User: The target is a putative Fis-like DNA-binding protein from Pseudomonadota.

Target sequence: MNPPNTPLHEAVRAALEHYWRTLEGDEPRDLYALVLREVERPLLECAMRYCESNQTRAAACLGINRGTLRKKLREHGLEADAGY

Starting nanobody, numbered sequentially: EVQLVESGGGLVQPGGSLTLSCAASGFTVSPRYMAWYRQAPGKKRELVAYISVFNLLFYMDSVKGRFTISRDNAKNSVYLQMNSLRAEDTAVYYCAKARDFITEDDDSNVDYWGQGTLVTVSS

Predicted complex (target, then binder):
């Protein structure tokens, strides 16, 4: 895998600067959770892809328990959910 | 004043397609969490799809592969392309704007709702 052209911290900063510029008087109230969810989604997607959709392997790679991973996958719509 | 106006609902046969539109005013649809919800008769309103601040997409399981959410910043509008429609997709569809973000199980962050547009799927 080639290294990214943009350091992760610069990508996050640029995205936030753009986001803030477009709010024009709106005030976010839960920006911390918003940003963490936006970053978490691709992290989970990449880990699941590299682990060939094996939740036990992905949880190990991510350093979290499998129950936690399953909850996060559900929150982002990345787990097939038979439940309503 | 924030307003969301849905259009494009109607009667369609099973297997058919519809495109729902949501014209927004009073704010810009990008970058915002924008969503489509639906409410079938006698059922709770449920999240169908959202597009996040950074353009991440969510779809409820029963519509994955059939529905596509998108937005057009030039028209300040959000769309729901619905293909391969089924009788169980019959519902009033609502456009929604969240204050910050939306999660599958909780609509408490929705600031504004549209009036809804009826989609009926029957032969």
């Amino acid at each position: 895998m080639n290294p990214p052209n943009t350091p992760l911290h610069e990508a996050v900063r640029a995205a936030l600067e753009h986001y803030w510029r477009t709010l024009e008087g709106d005030e976010p109230r839960d920006l911390y959770a918003l940003v963490l969810r936006e970053v978490e989604r691709p992290l989970l997607e990449c880990a699941m892809r590299y682990c060939e959709s094996n939740q036990t392997r992905a949880a190990a790679c991510l350093g979290i328990n499998r129950g936690t991973l399953r909850k996060k996958l559900r929150e982002h719509g990345l787990e097939a959910d038979a439940g309503y | 004043e924030v307003q969301l106006v849905e259009s494009g609902g109607g009667l369609v046969q099973p297997g058919g397609s519809l495109t729902l539109s949501c014209a927004a005013s009073g704010f810009t649809v990008s970058p915002r969490y924008m969503a489509w919800y639906r409410q079938a008769p006698g059922k709770k309103r449920e999240l169908v799809a959202y597009i996040s601040v950074f353009n991440l997409l969510f779809y409820m399981d029963s519509v994955k592969g059939r529905f596509t959410i998108s937005r057009d910043n030039a028209k300040n509008s959000v769309y729901l392309q619905m293909n391969s429609l089924r009788a169980e997709d019959t519902a009033v569809y609502y456009c929604a704007k969240a204050r910050d973000f939306i999660t599958e199980d909780d609509d408490s962050n929705v600031d504004y709702w549209g009036q809804g547009t009826l989609v009926t799927v029957s032969s």

Model: All structures and binding effects here are predictions from computer-modelled interfaces, not measurements.

User: What's the binder swap F101->Y likely to do to binding?

Model: Likely nothing. In CDR3, Y101 rests against the target's D30, A33, L34 and R37, but the starting nanobody has no reliable pose for comparison. The start remains the working design.

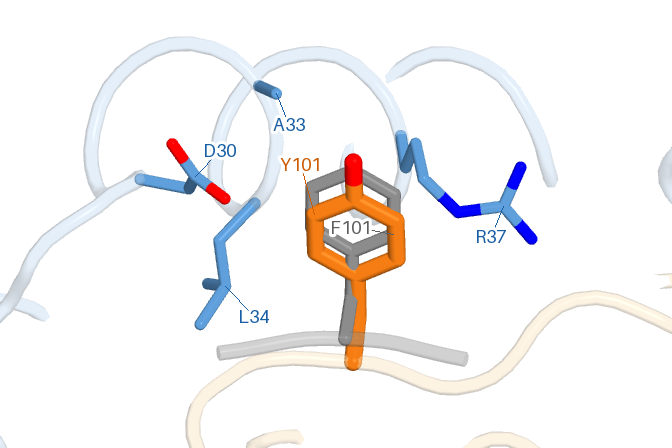
F101->Y is shown with the old side chain gray, the new one orange, and target D30, A33, L34 and R37 blue. Each close-up shows one of several predicted models, with close polar atoms joined by dashes; the text goes by what most predictions agree on, which may be fewer bonds.

User: Summarise the binding consequence of R32->Y.

Model: Reduced predicted binding, so R32 stays. This CDR1 swap trades a positive charge for an aromatic ring, but neither version docks convincingly, so contacts can't explain the drop.

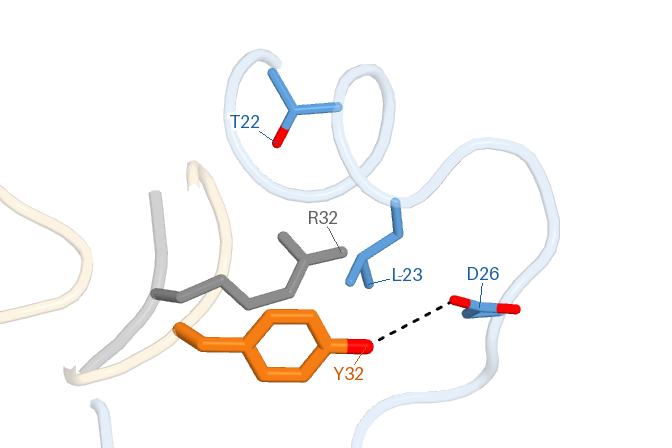
R32->Y is shown with target T22, L23 and D26.

User: Is P31->A + L57->T + E104->V worth synthesizing for tighter binding?

Model: Yes, predicted binding improves, and this becomes the working design. A credible pose emerges: V104 in CDR3 lies against target E75, H76 and G77, with a backbone-to-backbone hydrogen bond to E75. T57 in CDR2 makes a backbone hydrogen bond to target R41, while A31 in CDR1 grazes target Y19 and L23. Removing a negative charge near E75 may help, but no swap can be credited alone.

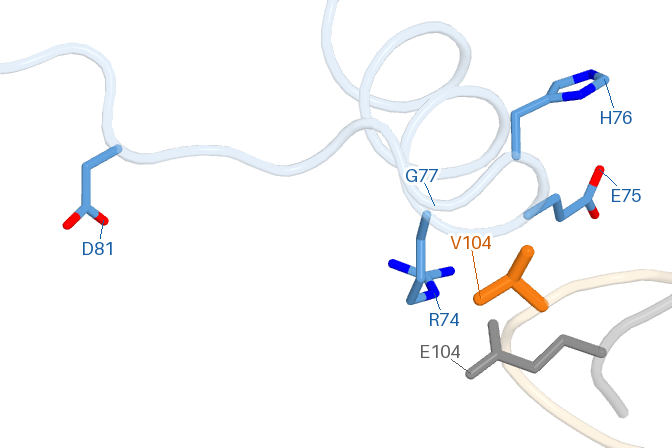
E104->V is shown with target R74, E75, H76 and G77.

User: What's the effect of A31->S on binding?

Model: Neutral, as modelled. Serine brushes target Y19 and L23 as alanine does, and also L34. Such marginal contact seems to offer a hydroxyl little, and A31 stays.

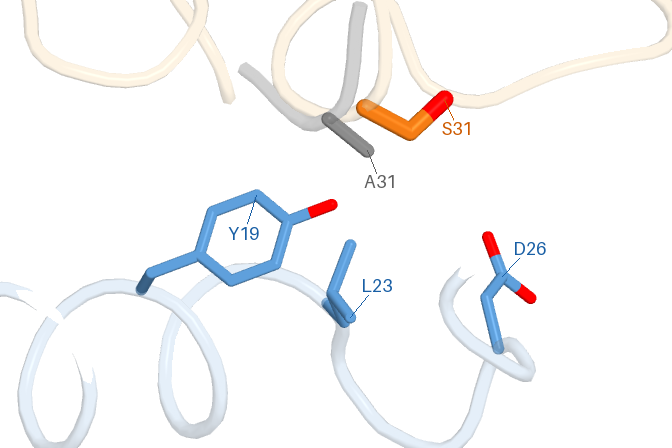
A31->S is shown with target Y19, L23 and D26.

User: Does F27->T + F54->V cost us anything in binding?

Model: Yes, a large loss is predicted, with no dependable pose, so neither is kept. In the working design, F54 in CDR2 nestles against target A15, L16, Y19, V35 and E38, while F27 in CDR1 only skims target D26. Valine may be too small for that mostly hydrophobic helical patch, though the swaps aren't separated.

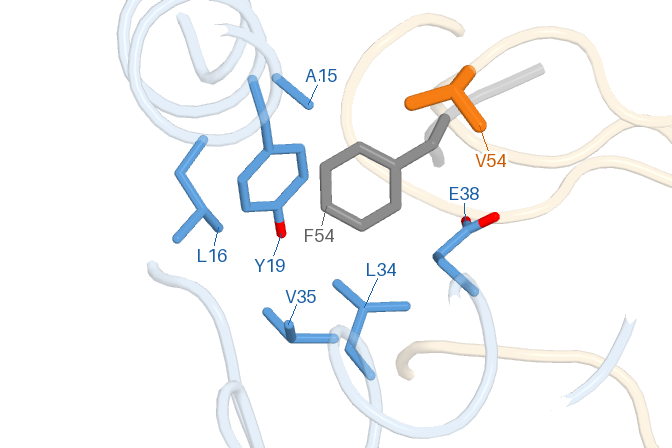
F54->V is shown with target A15, L16, Y19, V35 and E38.

User: Can you tell me whether V53->A + F54->R + F101->E improves or worsens binding?

Model: It worsens predicted binding sharply, leaving no trustworthy pose, and is set aside. Binder V53 normally meets target Y19, and binder F101 leans on target R37. Shrinking one hydrophobic side chain and replacing two rings with charges plausibly undermines packing in several places.

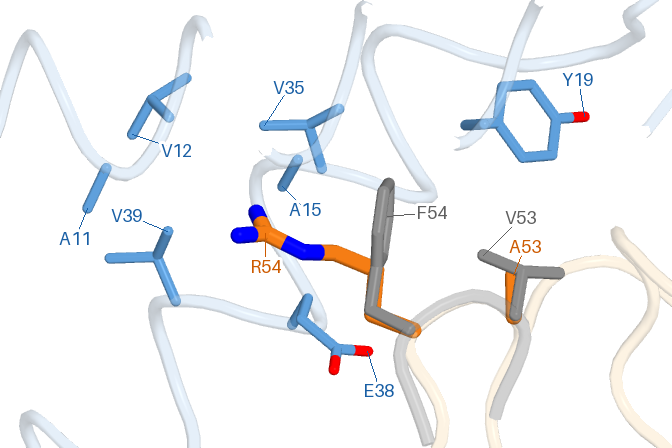
F54->R + V53->A is laid onto the earlier design's pose, with target A15, Y19, V35 and E38.

User: What's L56->M likely to do to binding?

Model: Likely enhance it, so M56 joins the working design. Both side chains sit in CDR2 against target E38 and R41, so the partners alone don't explain the gain. Flexible methionine may fit better along their aliphatic stems.

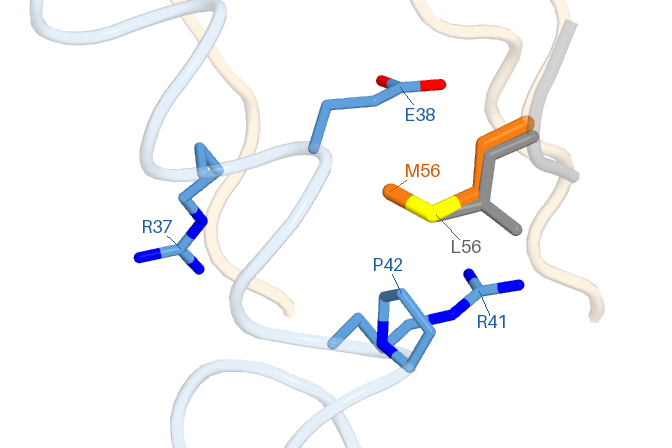
L56->M is shown with target R37, E38, R41 and P42.

User: Summarise the binding consequence of T28->R + Y50->Q + F54->K.

Model: Greatly reduced predicted binding, so the working design stands. There, binder T28 grazes target D26, binder Y50 hydrogen-bonds to target R41, and binder F54 covers the hydrophobic patch. Lysine probably suits that patch poorly, but this candidate can't be placed reliably and any of its swaps could contribute.

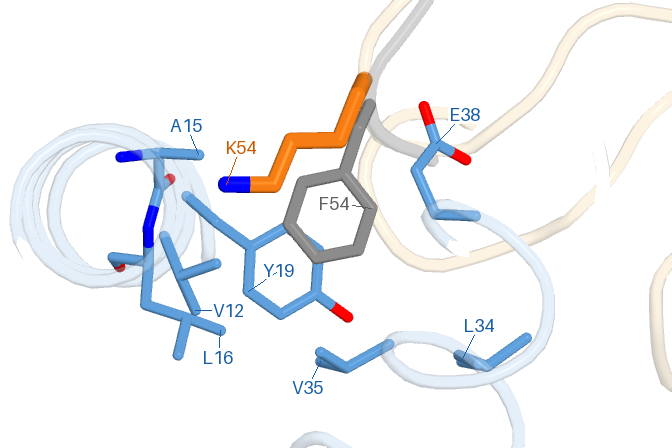
F54->K is laid onto the earlier design's pose, with target A15, L16, Y19, V35 and E38.

User: Is F54->H worth synthesizing if my goal is tighter binding?

Model: No, it is expected to bind worse, so F54 stays. Histidine keeps packing against target A15 and E38 and hydrogen-bonds to both, A15 through its backbone, but loses L16, Y19 and V35. Elsewhere, binder R32 gains a hydrogen bond to the target's E27 backbone, and binder Y33 meets target E38. These additions apparently don't repay the lost hydrophobic contact.

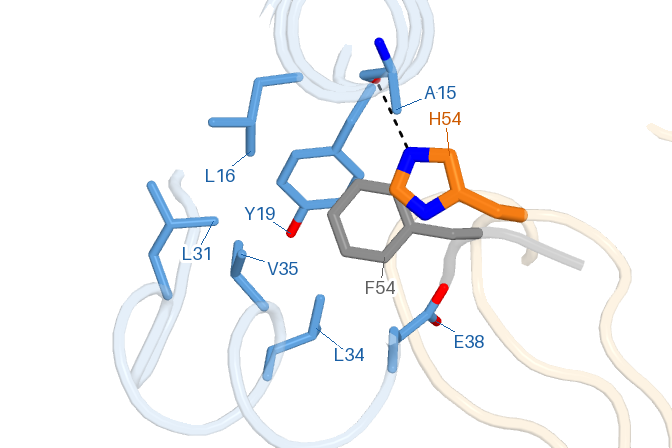
F54->H is shown with target A15, L16, Y19, V35 and E38.

User: What's the effect of S52->R + T57->S?

Model: Negative, and strongly so in the prediction, with no convincing pose. Both CDR2 swaps are dropped. Binder S52 hydrogen-bonds to target E38, and binder T57 has its backbone bond to target R41. Arginine could pair with glutamate but may be too bulky here; the role of S57 is unresolved.

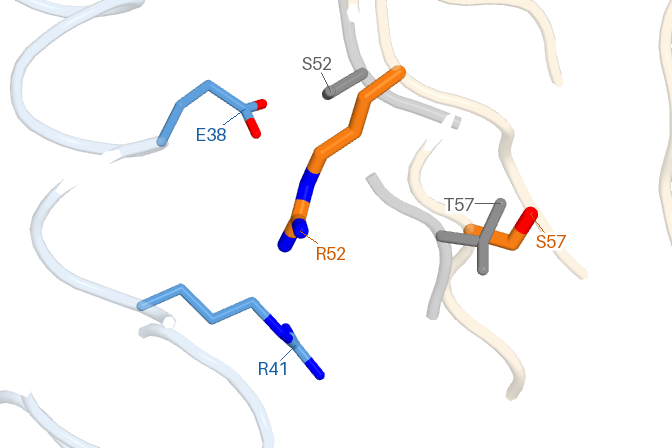
S52->R + T57->S is shown with target E38 and R41.

User: Does R32->Y + M56->L + F101->Y cost us any binding?

Model: Yes, predicted binding falls, and none is kept. Binder Y32 removes a like-charge pairing with target R29 but hardly reaches it. Binder L56 still meets target E38 and R41, while the ring at 101 keeps target R37 and trades A33 for L34. Undoing the helpful methionine and repeating R32->Y are both plausible causes.

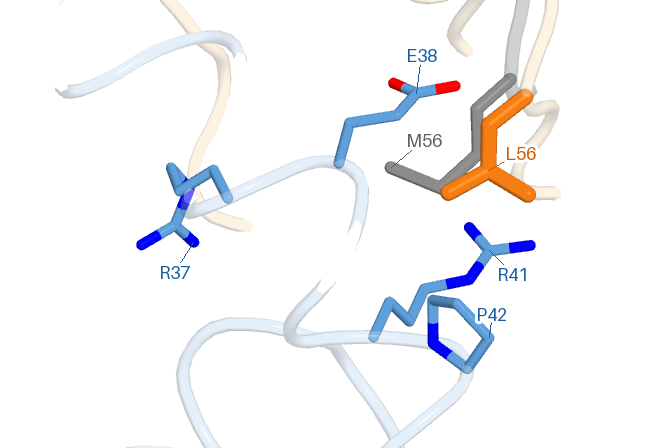
M56->L is shown with target R37, E38, R41 and P42.

User: Does F101->S + D105->L improve or worsen binding?

Model: It worsens modelled binding greatly and leaves the pose uncertain, so both are discarded. In the working design's CDR3, F101 lies against target A33 and R37, and D105 packs and forms a salt bridge with target R74. The candidate gives up both ring and charge, and either could matter.

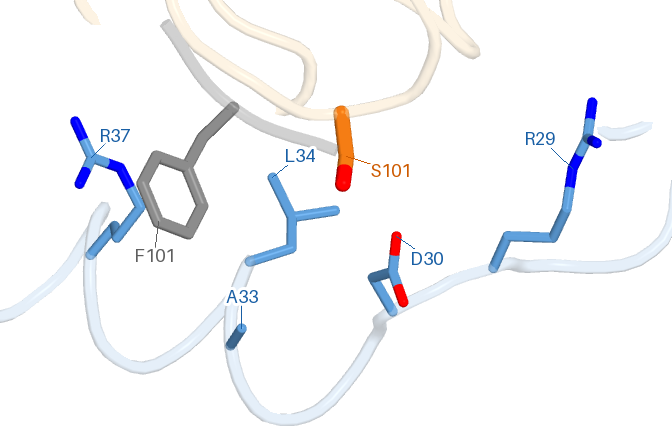
F101->S is shown with target D30, A33, L34 and R37.

User: What's R32->Y + V104->Y likely to do?

Model: Likely diminish binding, so the working design is unchanged. Binder Y104 retains the backbone bond to target E75 and packing with G77, but loses valine's packing with E75 and H76. Binder Y32 only brushes target D26, whereas arginine sits near target R29. The larger ring may fit poorly at 104, though R32->Y is also unfavorable alone in the starting design.

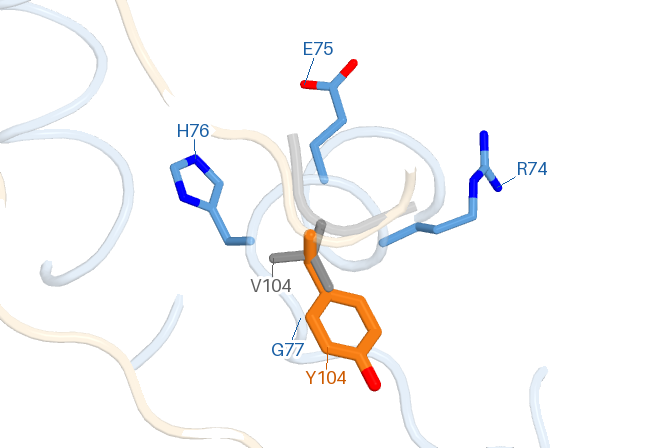
V104->Y is shown with target R74, E75, H76 and G77.

User: Summarise the consequence of F101->Y on the current working design.

Model: Unaltered predicted binding, so F101 stays. Either ring contacts target A33 and R37, suggesting the hydroxyl adds little.

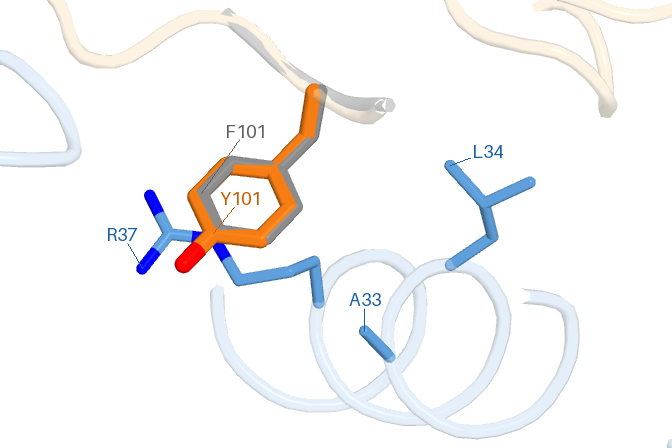
F101->Y is shown with target A33, L34 and R37.

User: Is F58->Y + D100->L worth synthesizing for tighter binding?

Model: Yes, a gain is predicted, and both enter the working design. In CDR3, L100 keeps aspartate's contact with target D30 without the negative charge, plausibly relieving repulsion. In CDR2, Y58 skims target R41 and H76, losing phenylalanine's faint contact with G77. Binder F101 also loses its packing with target A33. Neither swap's share is isolated.

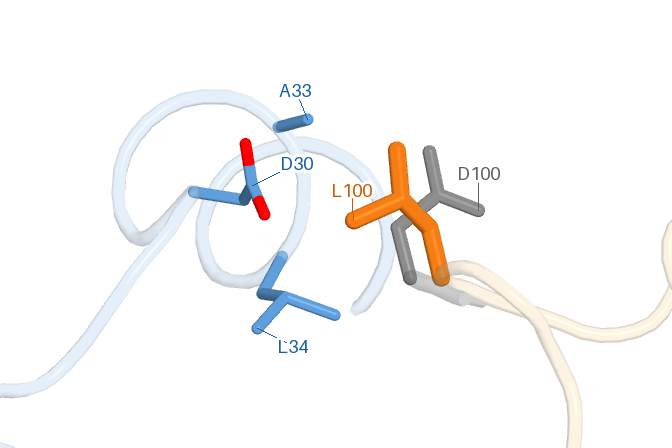
D100->L is shown with target D30, A33 and L34.

User: With those in place, what's the effect of F101->Y?

Model: Neutral, by prediction. Both rings rest on target R37, with no new contact for the hydroxyl, so F101 is retained.

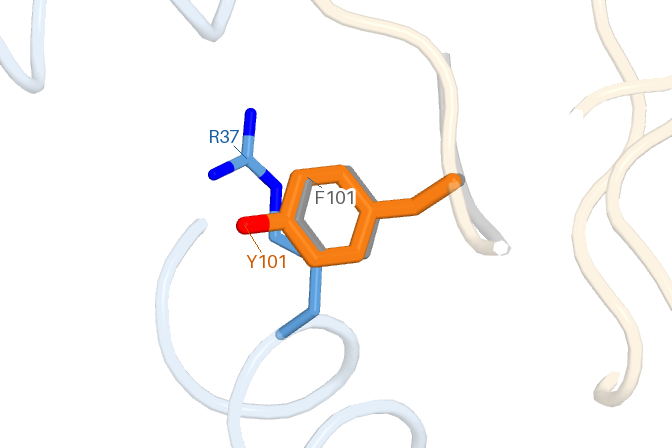
F101->Y is shown with target R37.

User: Which design comes out best, and what does this target want?

Model: The best carries P31->A + L56->M + L57->T + F58->Y + D100->L + E104->V. It is predicted to bind far better than the start, with moderate confidence in its interface.

Final sequence: EVQLVESGGGLVQPGGSLTLSCAASGFTVSARYMAWYRQAPGKKRELVAYISVFNMTYYMDSVKGRFTISRDNAKNSVYLQMNSLRAEDTAVYYCAKARLFITVDDDSNVDYWGQGTLVTVSS

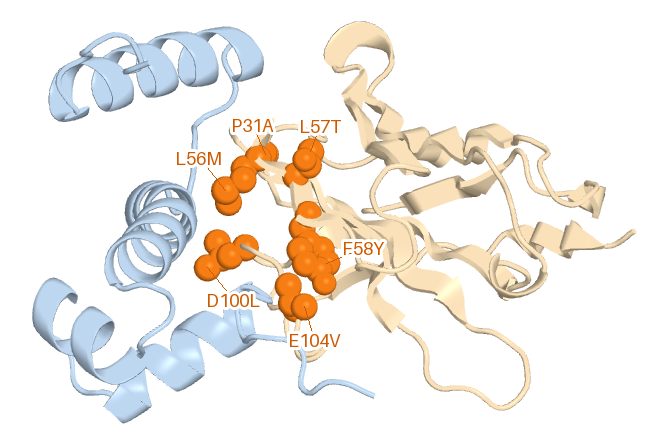
The whole final complex is shown with the target pale blue, the binder pale orange, and side chains that differ from the start as orange spheres.

The predictions favor phenylalanine at binder position 54, covering target A15, L16, Y19, V35 and E38, with binder V53 alongside. Around target E38 and R41, they favor methionine over leucine at 56, and the best design keeps hydrogen bonds from Y50, the small S52 and T57.

In CDR3, they favor an aromatic ring at 101 against target R37, with phenylalanine and tyrosine about equal. Leucine at 100 beside target D30, valine at 104 along target E75 to G77, and aspartate at 105 near target R74 are also preferred, though that evidence comes from combined swaps.

They argue against histidine at binder position 54 and tyrosine at 32. Judging from combinations, they also disfavor small or charged residues at 54 and 101, arginine at 52, and acidic side chains facing target D30 or E75.